The target is steroid Delta-isomerase from Sterolibacterium.

Target sequence: MPSSEEMKAAMRSYVERLNAADLEGVLALFTDDATVEDPVGAGVHSGAEAVRAFYAMAIASGARLSIVGPQRGSTSDAAAMALDVLVAPPGAPTMKVGVIETMRFNEAGKIVEMRAYWGPEDMAPAD

Starting nanobody, numbered sequentially along the chain: QVQLQESGGGLVQPGGSLRLSCAASGTNVKNGLFGWYRQAPGKERELVASIMGDLFITYAESVEGRFTISRDNVKNTLYLQMNSLKPEDTAMYYCRDYVHESWGQGTQVTVSS

Structure prediction before any mutation:
Amino acid sequence: MPSSEEMKAAMRSYVERLNAADLEGVLALFTDDATVEDPVGAGVHSGAEAVRAFYAMAIASGARLSIVGPQRGSTSDAAAMALDVLVAPPGAPTMKVGVIETMRFNEAGKIVEMRAYWGPEDMAPAD
Amino acid sequence: QVQLQESGGGLVQPGGSLRLSCAASGTNVKNGLFGWYRQAPGKERELVASIMGDLFITYAESVEGRFTISRDNVKNTLYLQMNSLKPEDTAMYYCRDYVHESWGQGTQVTVSS
């Protein structure tokens, strides 16, 4: 079982690898049957193929992630962080989204579930 | 191999409406990042609208409120609904799949009296 600090370190790696457009490196953090829901309520990306498609899309959007405020682990298998995400597809204005993400981990420290919390009011043009 | 085919262009009077379609194969419109672009004679190709997933929709300022991007996941087709058309909207319209860096061949929209 990963420690609280190990879960936080995995979340930092996720951010770094996404910012480096390292698709294979991002996917290596996940189990093959992991789920991603972003935002919560917009449908679940389940399994390796769907999760790959989701992160390929995020990378193509020019996403830039910044951890803003505390990361929180737990006494169990889940952790959370707050992010600002800049989204700038080529030719489009940059948008900024305020997000809280949670992740659940297996005993090997791989991500089995990612959920991102944000609504329409959390998205605005970036300055 | 990704293939994108636009249709639905034509001649329309100012104030009229058209709906463009972009039929996709080799890519999924549900889980991708797509856009509509246009190119008027003598001008550079410019973004008109983009869609990523269900919630990230962006419009060029010149078309906001008049154009709507959407998709049909069953038909695997991207749409651009164009209302209140102006002569300035006259252009060749293209769809783009950003993930696969692919373009369609375009469909002409002409807005003329």

Every structure and every effect on binding described here is computed, not measured.

## L33H and L55A

What happens to binding when the nanobody carries L33H and L55A? It is predicted to deteriorate sharply. In the starting design, Leu33 of CDR1 rests against the target's Ala60, Ser61 and Pro89, while Leu55 of CDR2 meets target Pro39 and Trp118. The variant cannot be placed reliably, so lost hydrophobic packing is only a plausible cause. The starting design remains the parent, the one that receives the next mutation.

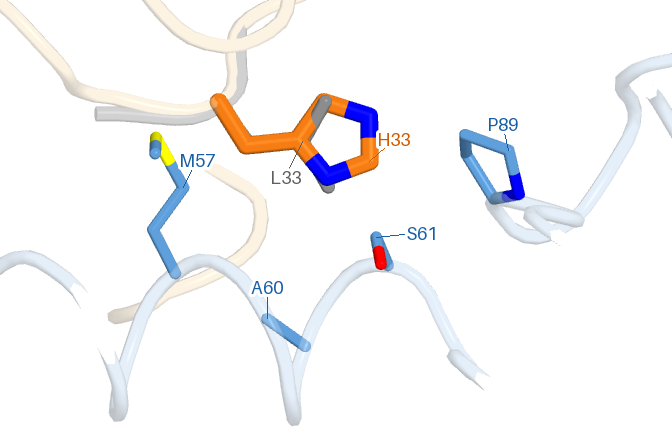
L33H laid onto the parent's pose, with the old side chain gray, the new one orange, and target Met57, Ala60, Ser61 and Pro89 blue. Each close-up shows one of several predicted models, with close polar atoms joined by dashes; only those that persist from model to model count as bonds in the text.

## F56V

Does F56V compromise recognition of the target? No, predicted recognition is about the same. Phe56 of CDR2 touches the target's Val97, Trp118 and Met123, whereas the shorter valine reaches only Met123. The contacts do not explain why this costs so little. The parent keeps phenylalanine.

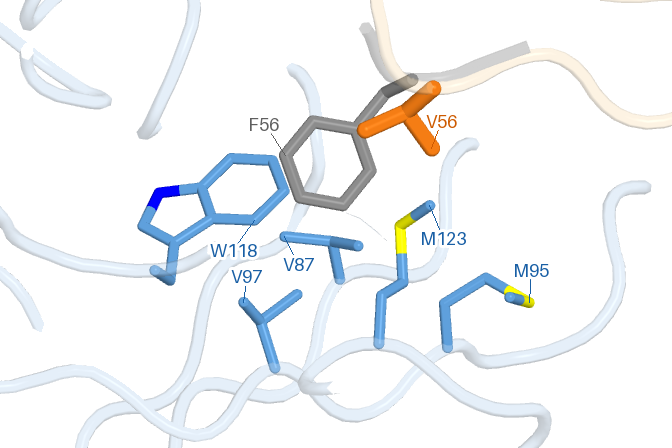
F56V beside target Val97, Trp118 and Met123.

## K30F and G53M

True or false: K30F with G53M would boost affinity for the target? True, predicted affinity goes up, and this variant becomes the parent.

In CDR1, Lys30 has no steady partner, but phenylalanine lies against the target's Gly43, Val44 and His45. In CDR2, Gly53 only grazes target Met57, while methionine reaches Asp38, Met57 and Trp118. Either or both may help by burying more surface, apparently outweighing losses such as the hydrogen bond from framework Tyr37 to the target's Pro90 backbone.

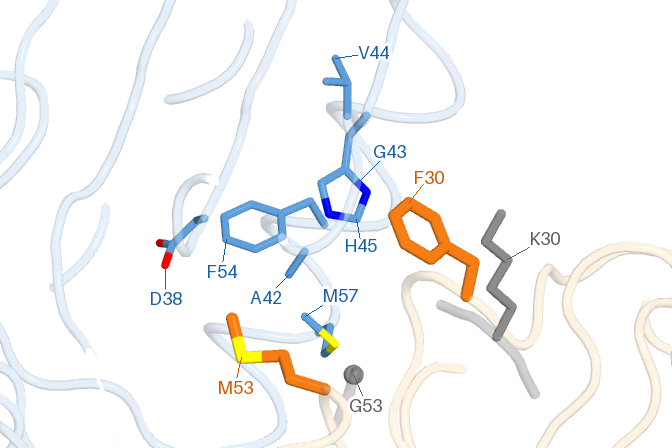
K30F and G53M with target Asp38, Gly43, Val44, His45 and Met57.

## F30A and L33Y

In which direction do F30A and L33Y shift affinity? Downward; predicted affinity drops steeply, and the parent stays. Alanine gives up binder Phe30's hold on the target's Gly43 to His45 loop. Tyrosine at 33 leaves target Ala60, Ser61 and Pro90 for Val87, Pro89 and Ala92, and hydrogen-bonds to the Pro93 backbone. The nanobody shifts, and its Ser50 loses a hydrogen bond to the target's Pro90 backbone.

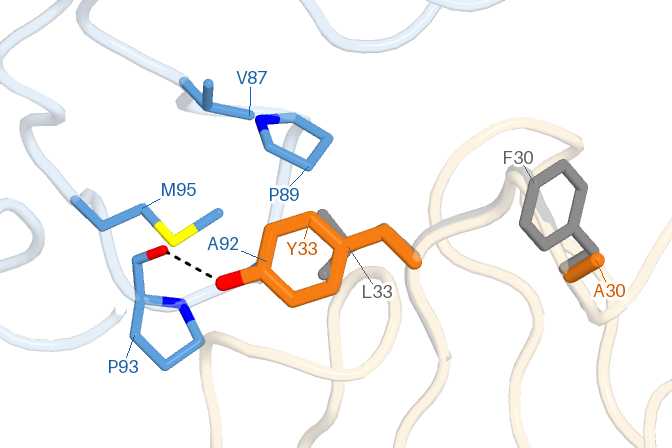
F30A and L33Y, with the parent laid onto the new pose, near target Val87, Pro89, Ala92 and Pro93.

## G32Y

Would you expect G32Y to help the binder engage the target? No, it is predicted to hinder engagement severely and is dropped. Gly32 of CDR1 only brushes target Met57, and with tyrosine no dependable pose emerges. The loop may lack room for a ring, or need a backbone shape that glycine adopts easily.

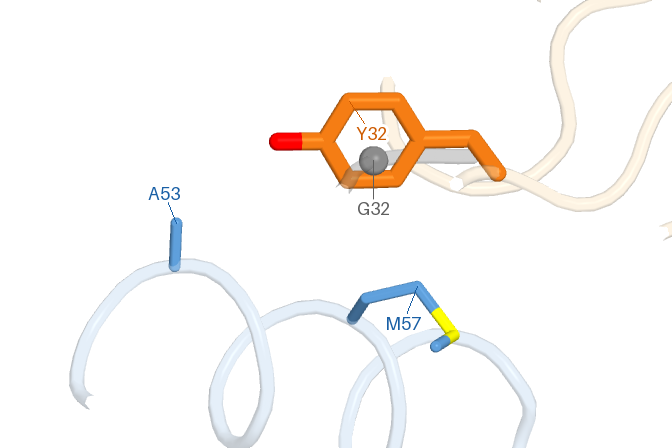
G32Y near target Ala53 and Met57.

## N31D and T58A

What happens to binding with N31D and T58A? It is predicted to improve, and both mutations are carried forward. Asn31 of CDR1 touches the target's His45 and Ala53; aspartate keeps the Ala53 contact and hydrogen-bonds to His45. In CDR2, alanine gives up Thr58's hydrogen bond to the target's Pro90 backbone but stays against Gly91 and Ala92. Either mutation could account for the gain.

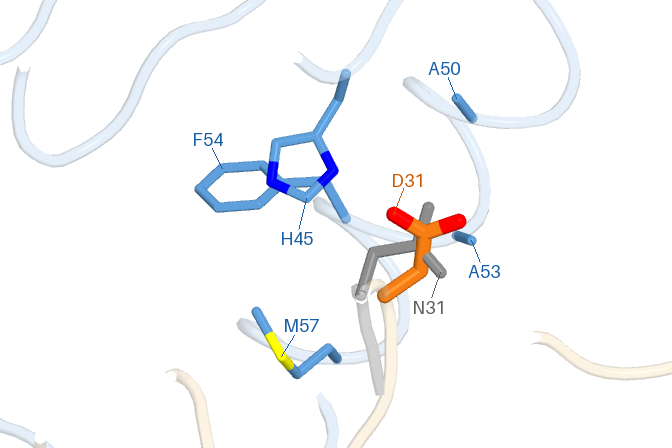
N31D beside target His45 and Ala53.

## D31T and V99N

Do D31T and V99N compromise recognition? Yes, predicted recognition suffers badly, so neither is kept. The parent's Asp31 bonds to target His45, and its CDR3 Val99 sits against target Ala56 and Met57. The variant's placement is too uncertain to read contacts from. A polar amide may suit that nonpolar patch poorly, or branched threonine may fit awkwardly at 31.

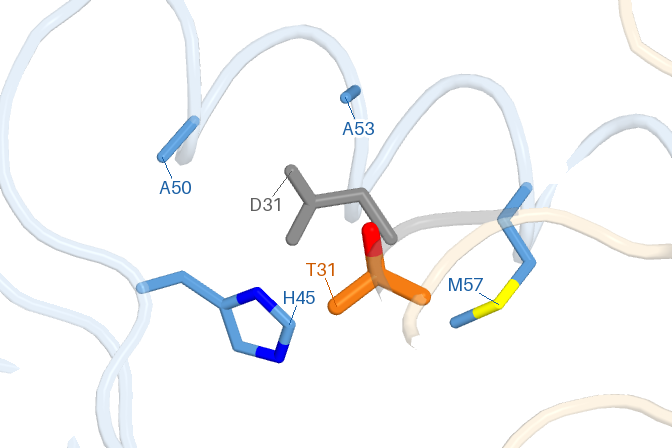
D31T laid onto the parent's pose, near target His45 and Ala53.

## L33M and S50Y

True or false: L33M with S50Y would boost affinity? False; computed affinity falls a long way, and the parent stands. Methionine at 33 keeps target Ser61 but trades Ala60 and Pro90 for Pro89. In CDR2, tyrosine replaces Ser50's backbone hydrogen bond with packing against target Pro89 and Ala92. Binder Phe30 and Asp31 also lose their hold on target His45, suggesting a disturbance that spreads across the interface.

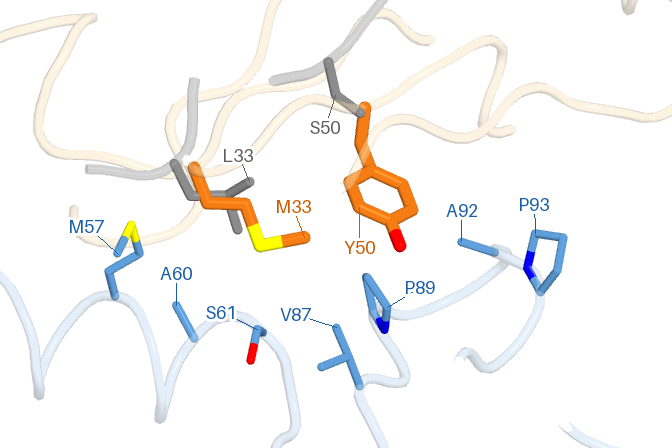
L33M and S50Y with target Ala60, Ser61, Pro89 and Ala92.

## F56L and V99I

Which way do F56L and V99I move affinity? Downward; it is predicted to drop, and both are discarded. In this parent, Phe56 spans the target's Val87, Pro89, Val97, Trp118 and Met123, and leucine loses Pro89 and Val97. Isoleucine at 99 keeps valine's partners, while binder Met52 and Met53 gain contacts. Since F56V is tolerated in the starting design, losing the ring is not a sure explanation.

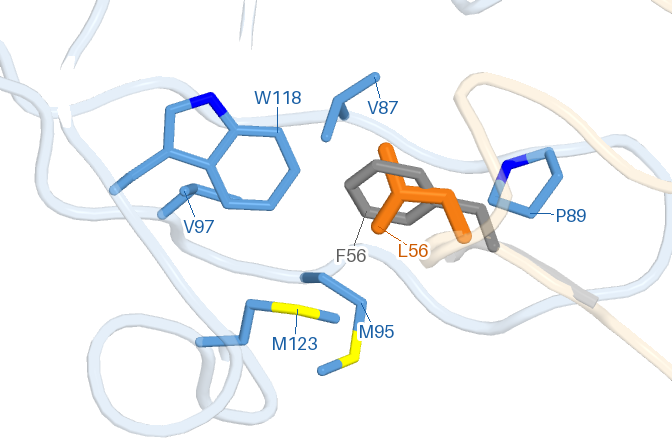
F56L among target Val87, Pro89, Val97, Trp118 and Met123.

## G32Q and S50V

Would you expect G32Q and S50V to help engagement? No, they are predicted to hinder it greatly, leaving the parent unchanged. Glutamine at 32 only skims target Ala53 and Met57. Valine at 50 touches target Pro89 but has no hydroxyl to bond with Pro90. Framework Tyr37 picks up a bond to that backbone, yet this seemingly cannot compensate, as binder Phe30 and Asp31 lose their grip on target His45.

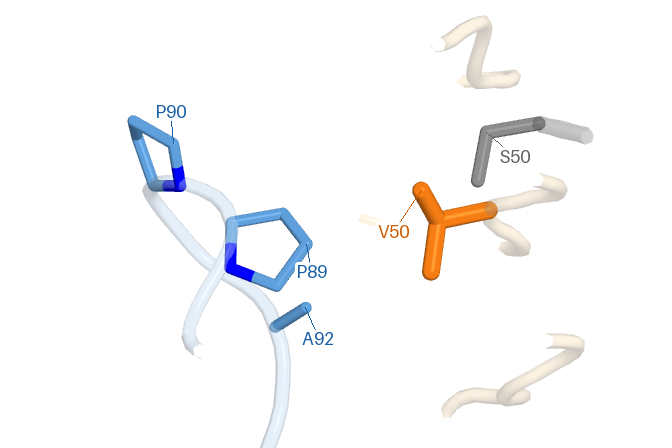
S50V beside target Pro89, Pro90 and Ala92.

## M53K and A58T

What happens to binding when the nanobody carries M53K and A58T? Modelled binding deteriorates markedly, and the parent is retained. Lysine at 53 hydrogen-bonds to the target's His45 and Asp38 backbone but loses methionine's contact with Trp118. Threonine at 58 touches target Ala92 and Pro93 without regaining its earlier hydrogen bond. Binder Phe30 leaves target Gly43 and His45, so the new polar bonds may come at the expense of better packing.

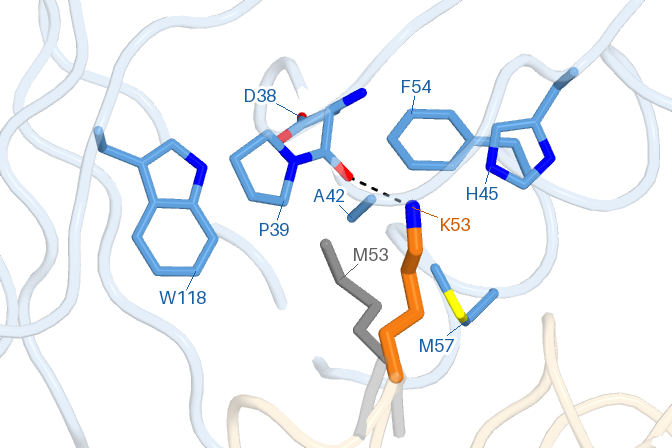
M53K with target Asp38, His45, Met57 and Trp118.

## A58L and Y98W

Do A58L and Y98W compromise recognition? Yes, heavily, according to the prediction, and neither is adopted. Leucine at 58 keeps target Ala92 but loses Gly91, while tryptophan in CDR3 simply meets target Pro90 as Tyr98 does. Binder Leu47 and Ser50 lose their links to Pro90, and binder Phe56 leaves target Pro89. Extra bulk may push this target loop away.

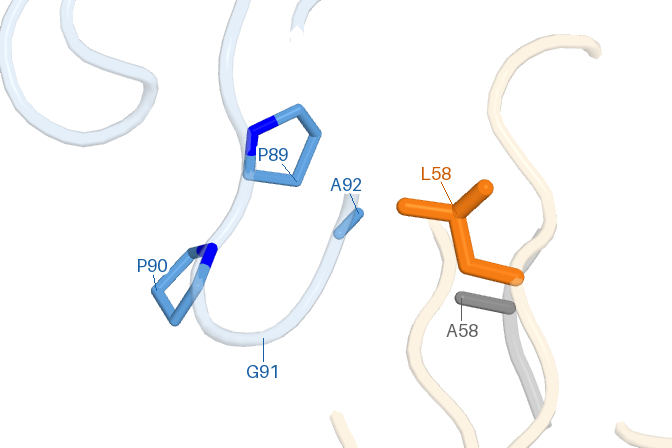
A58L beside target Pro89, Pro90, Gly91 and Ala92.

## D31A

True or false: D31A would boost affinity? True, predicted affinity rises, making this variant the parent. Alanine gives up the hydrogen bond to target His45, keeps Ala53 and gains Phe54. A small nonpolar group appears to suit this helix surface better than a carboxylate, whose hydrogen bond may not repay the cost of shedding water.

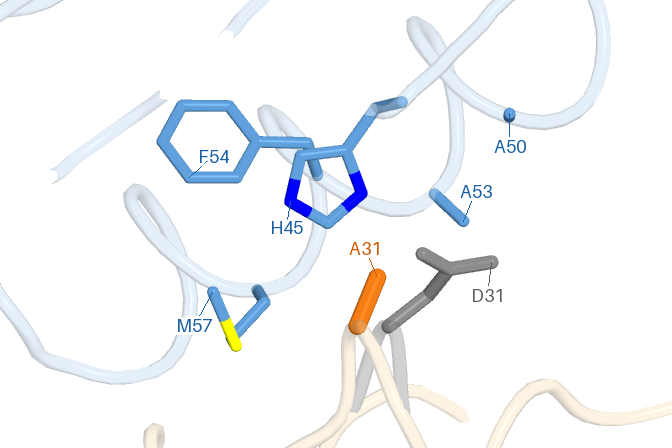
D31A near target His45, Ala53 and Phe54.

## N28I

In which direction does N28I shift affinity? Neither; predicted affinity is about unchanged, and the parent keeps asparagine. Asn28 of CDR1 hardly reaches target Ala53, whereas isoleucine rests against both Glu49 and Ala53. That gain may be offset as binder Phe30 loses target Ala42 and binder Met53 loses target Trp118.

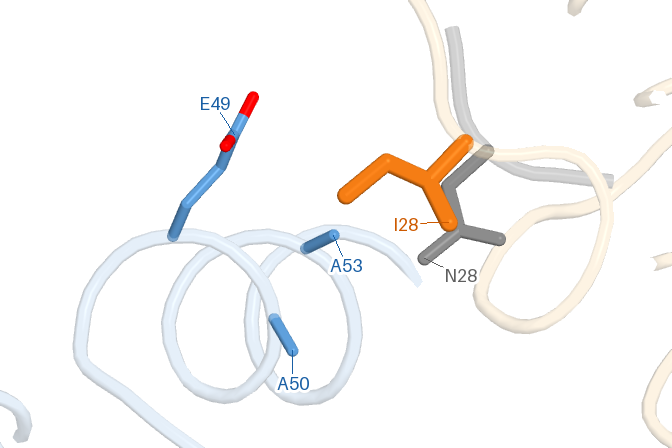
N28I beside target Glu49, Ala50 and Ala53.

## G32W and Y98W

Would you expect G32W and Y98W to help the binder engage? No, modelled engagement is far poorer, so both are dropped. The parent's Gly32 lightly touches target Met57, and its Tyr98 lies against target Pro90. No trustworthy pose emerges for the variant. Crowding at 32 would agree with G32Y, although Y98W may contribute.

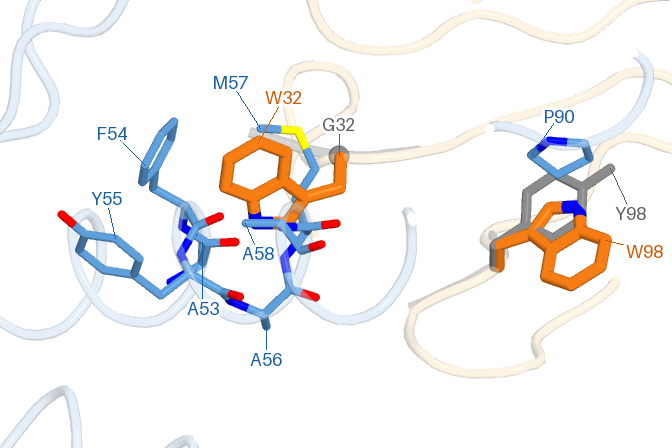
G32W and Y98W laid onto the parent's pose, near target Ala53, Met57 and Pro90.

## A31Y

What happens to binding with A31Y? It is predicted to weaken greatly, and alanine stays. Tyrosine touches the target's His45 and Ala53 but loses Phe54, and neighbouring binder Phe30 comes away from target Ala42, Gly43 and His45. This lone mutation suggests that a large side chain at 31 displaces Phe30.

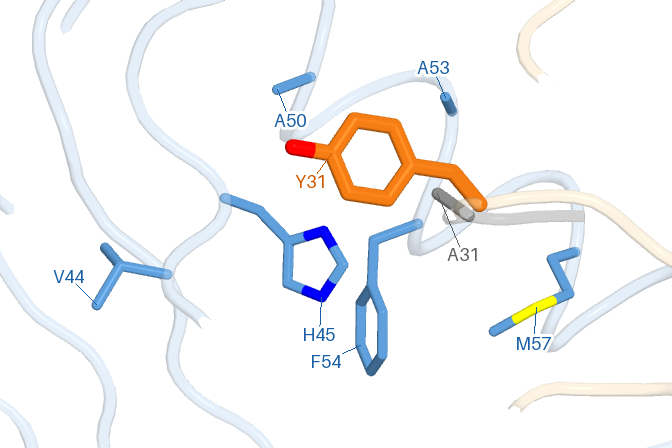
A31Y with target His45, Ala53 and Phe54.

## A31F and V99T

Do A31F and V99T compromise recognition? Yes, predicted recognition is much worse, and the parent holds. Phenylalanine at 31 exchanges target Ala53 and Phe54 for His45, and binder Phe30 again loses its loop contacts, pointing to bulk more than to tyrosine's hydroxyl. The more polar threonine at 99 keeps target Ala56 but loses Met57, which may add to the cost.

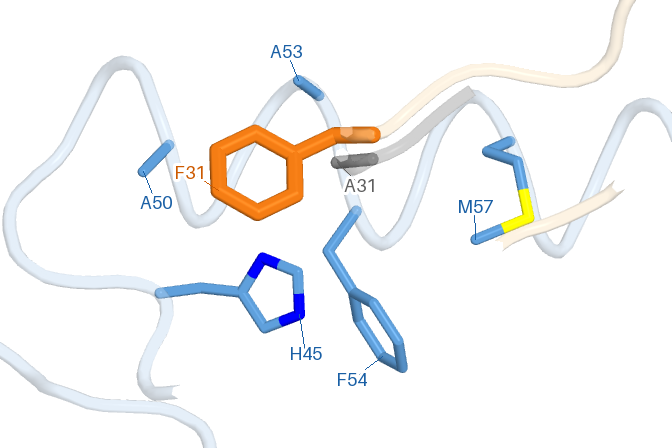
A31F near target His45, Ala53 and Phe54.

## A31K and L33I

True or false: A31K with L33I would boost affinity? False; predicted affinity goes down sharply, and neither is kept. Isoleucine at 33 retains leucine's partners and adds target Met57. Lysine at 31 reaches only target His45, while binder Phe30 loses the same loop. The resemblance to A31Y makes lysine the likelier cause, though the two mutations are not separated.

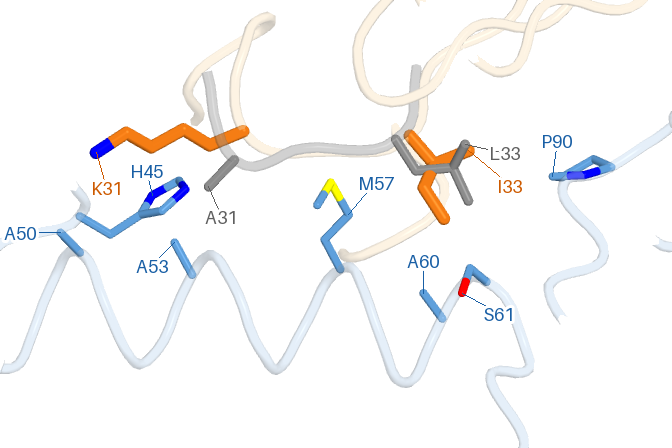
A31K and L33I with target His45, Met57, Ala60, Ser61 and Pro90.

## What the predictions favor

The best design combines K30F, G53M, T58A and alanine at 31, reached through N31D and then D31A. Its interface is modelled confidently, and its predicted binding is far better than the starting design's.

Final sequence: QVQLQESGGGLVQPGGSLRLSCAASGTNVFAGLFGWYRQAPGKERELVASIMMDLFIAYAESVEGRFTISRDNVKNTLYLQMNSLKPEDTAMYYCRDYVHESWGQGTQVTVSS

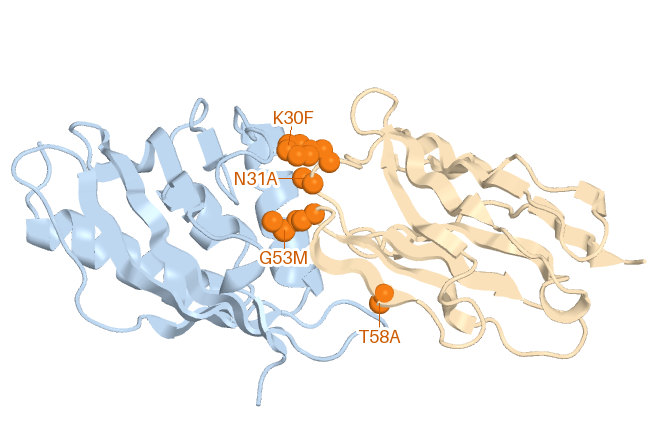
The final complex, with the target pale blue, the binder pale orange and side chains that differ from the start as orange spheres.

The predictions favor a largely nonpolar binding surface. In CDR1, that means phenylalanine at 30 against the target's Ala42 to His45 loop, a small alanine at 31 against target Ala53 and Phe54, glycine at 32, and leucine at 33 beside target Ala60 and Ser61.

In CDR2, Met52, Met53, Leu55 and Phe56 cover the target around Met57 and Trp118, though valine is tolerated at 56 in the starting design. The target's Pro90 to Ala92 loop is held by the binder's Leu47, Ala58 and Tyr98, with its Ser50 supplying a hydrogen bond to the backbone. Binder Val99 covers target Ala56 and Met57.

The predictions argue most directly against bulk at 31 or 32. Paired mutations also caution, less certainly, against replacing Leu33 or Ser50, enlarging 58 or 98, and placing polar groups at 53 or 99. New contacts that come with Phe30 leaving target Gly43 and His45 are consistently predicted to be a poor trade.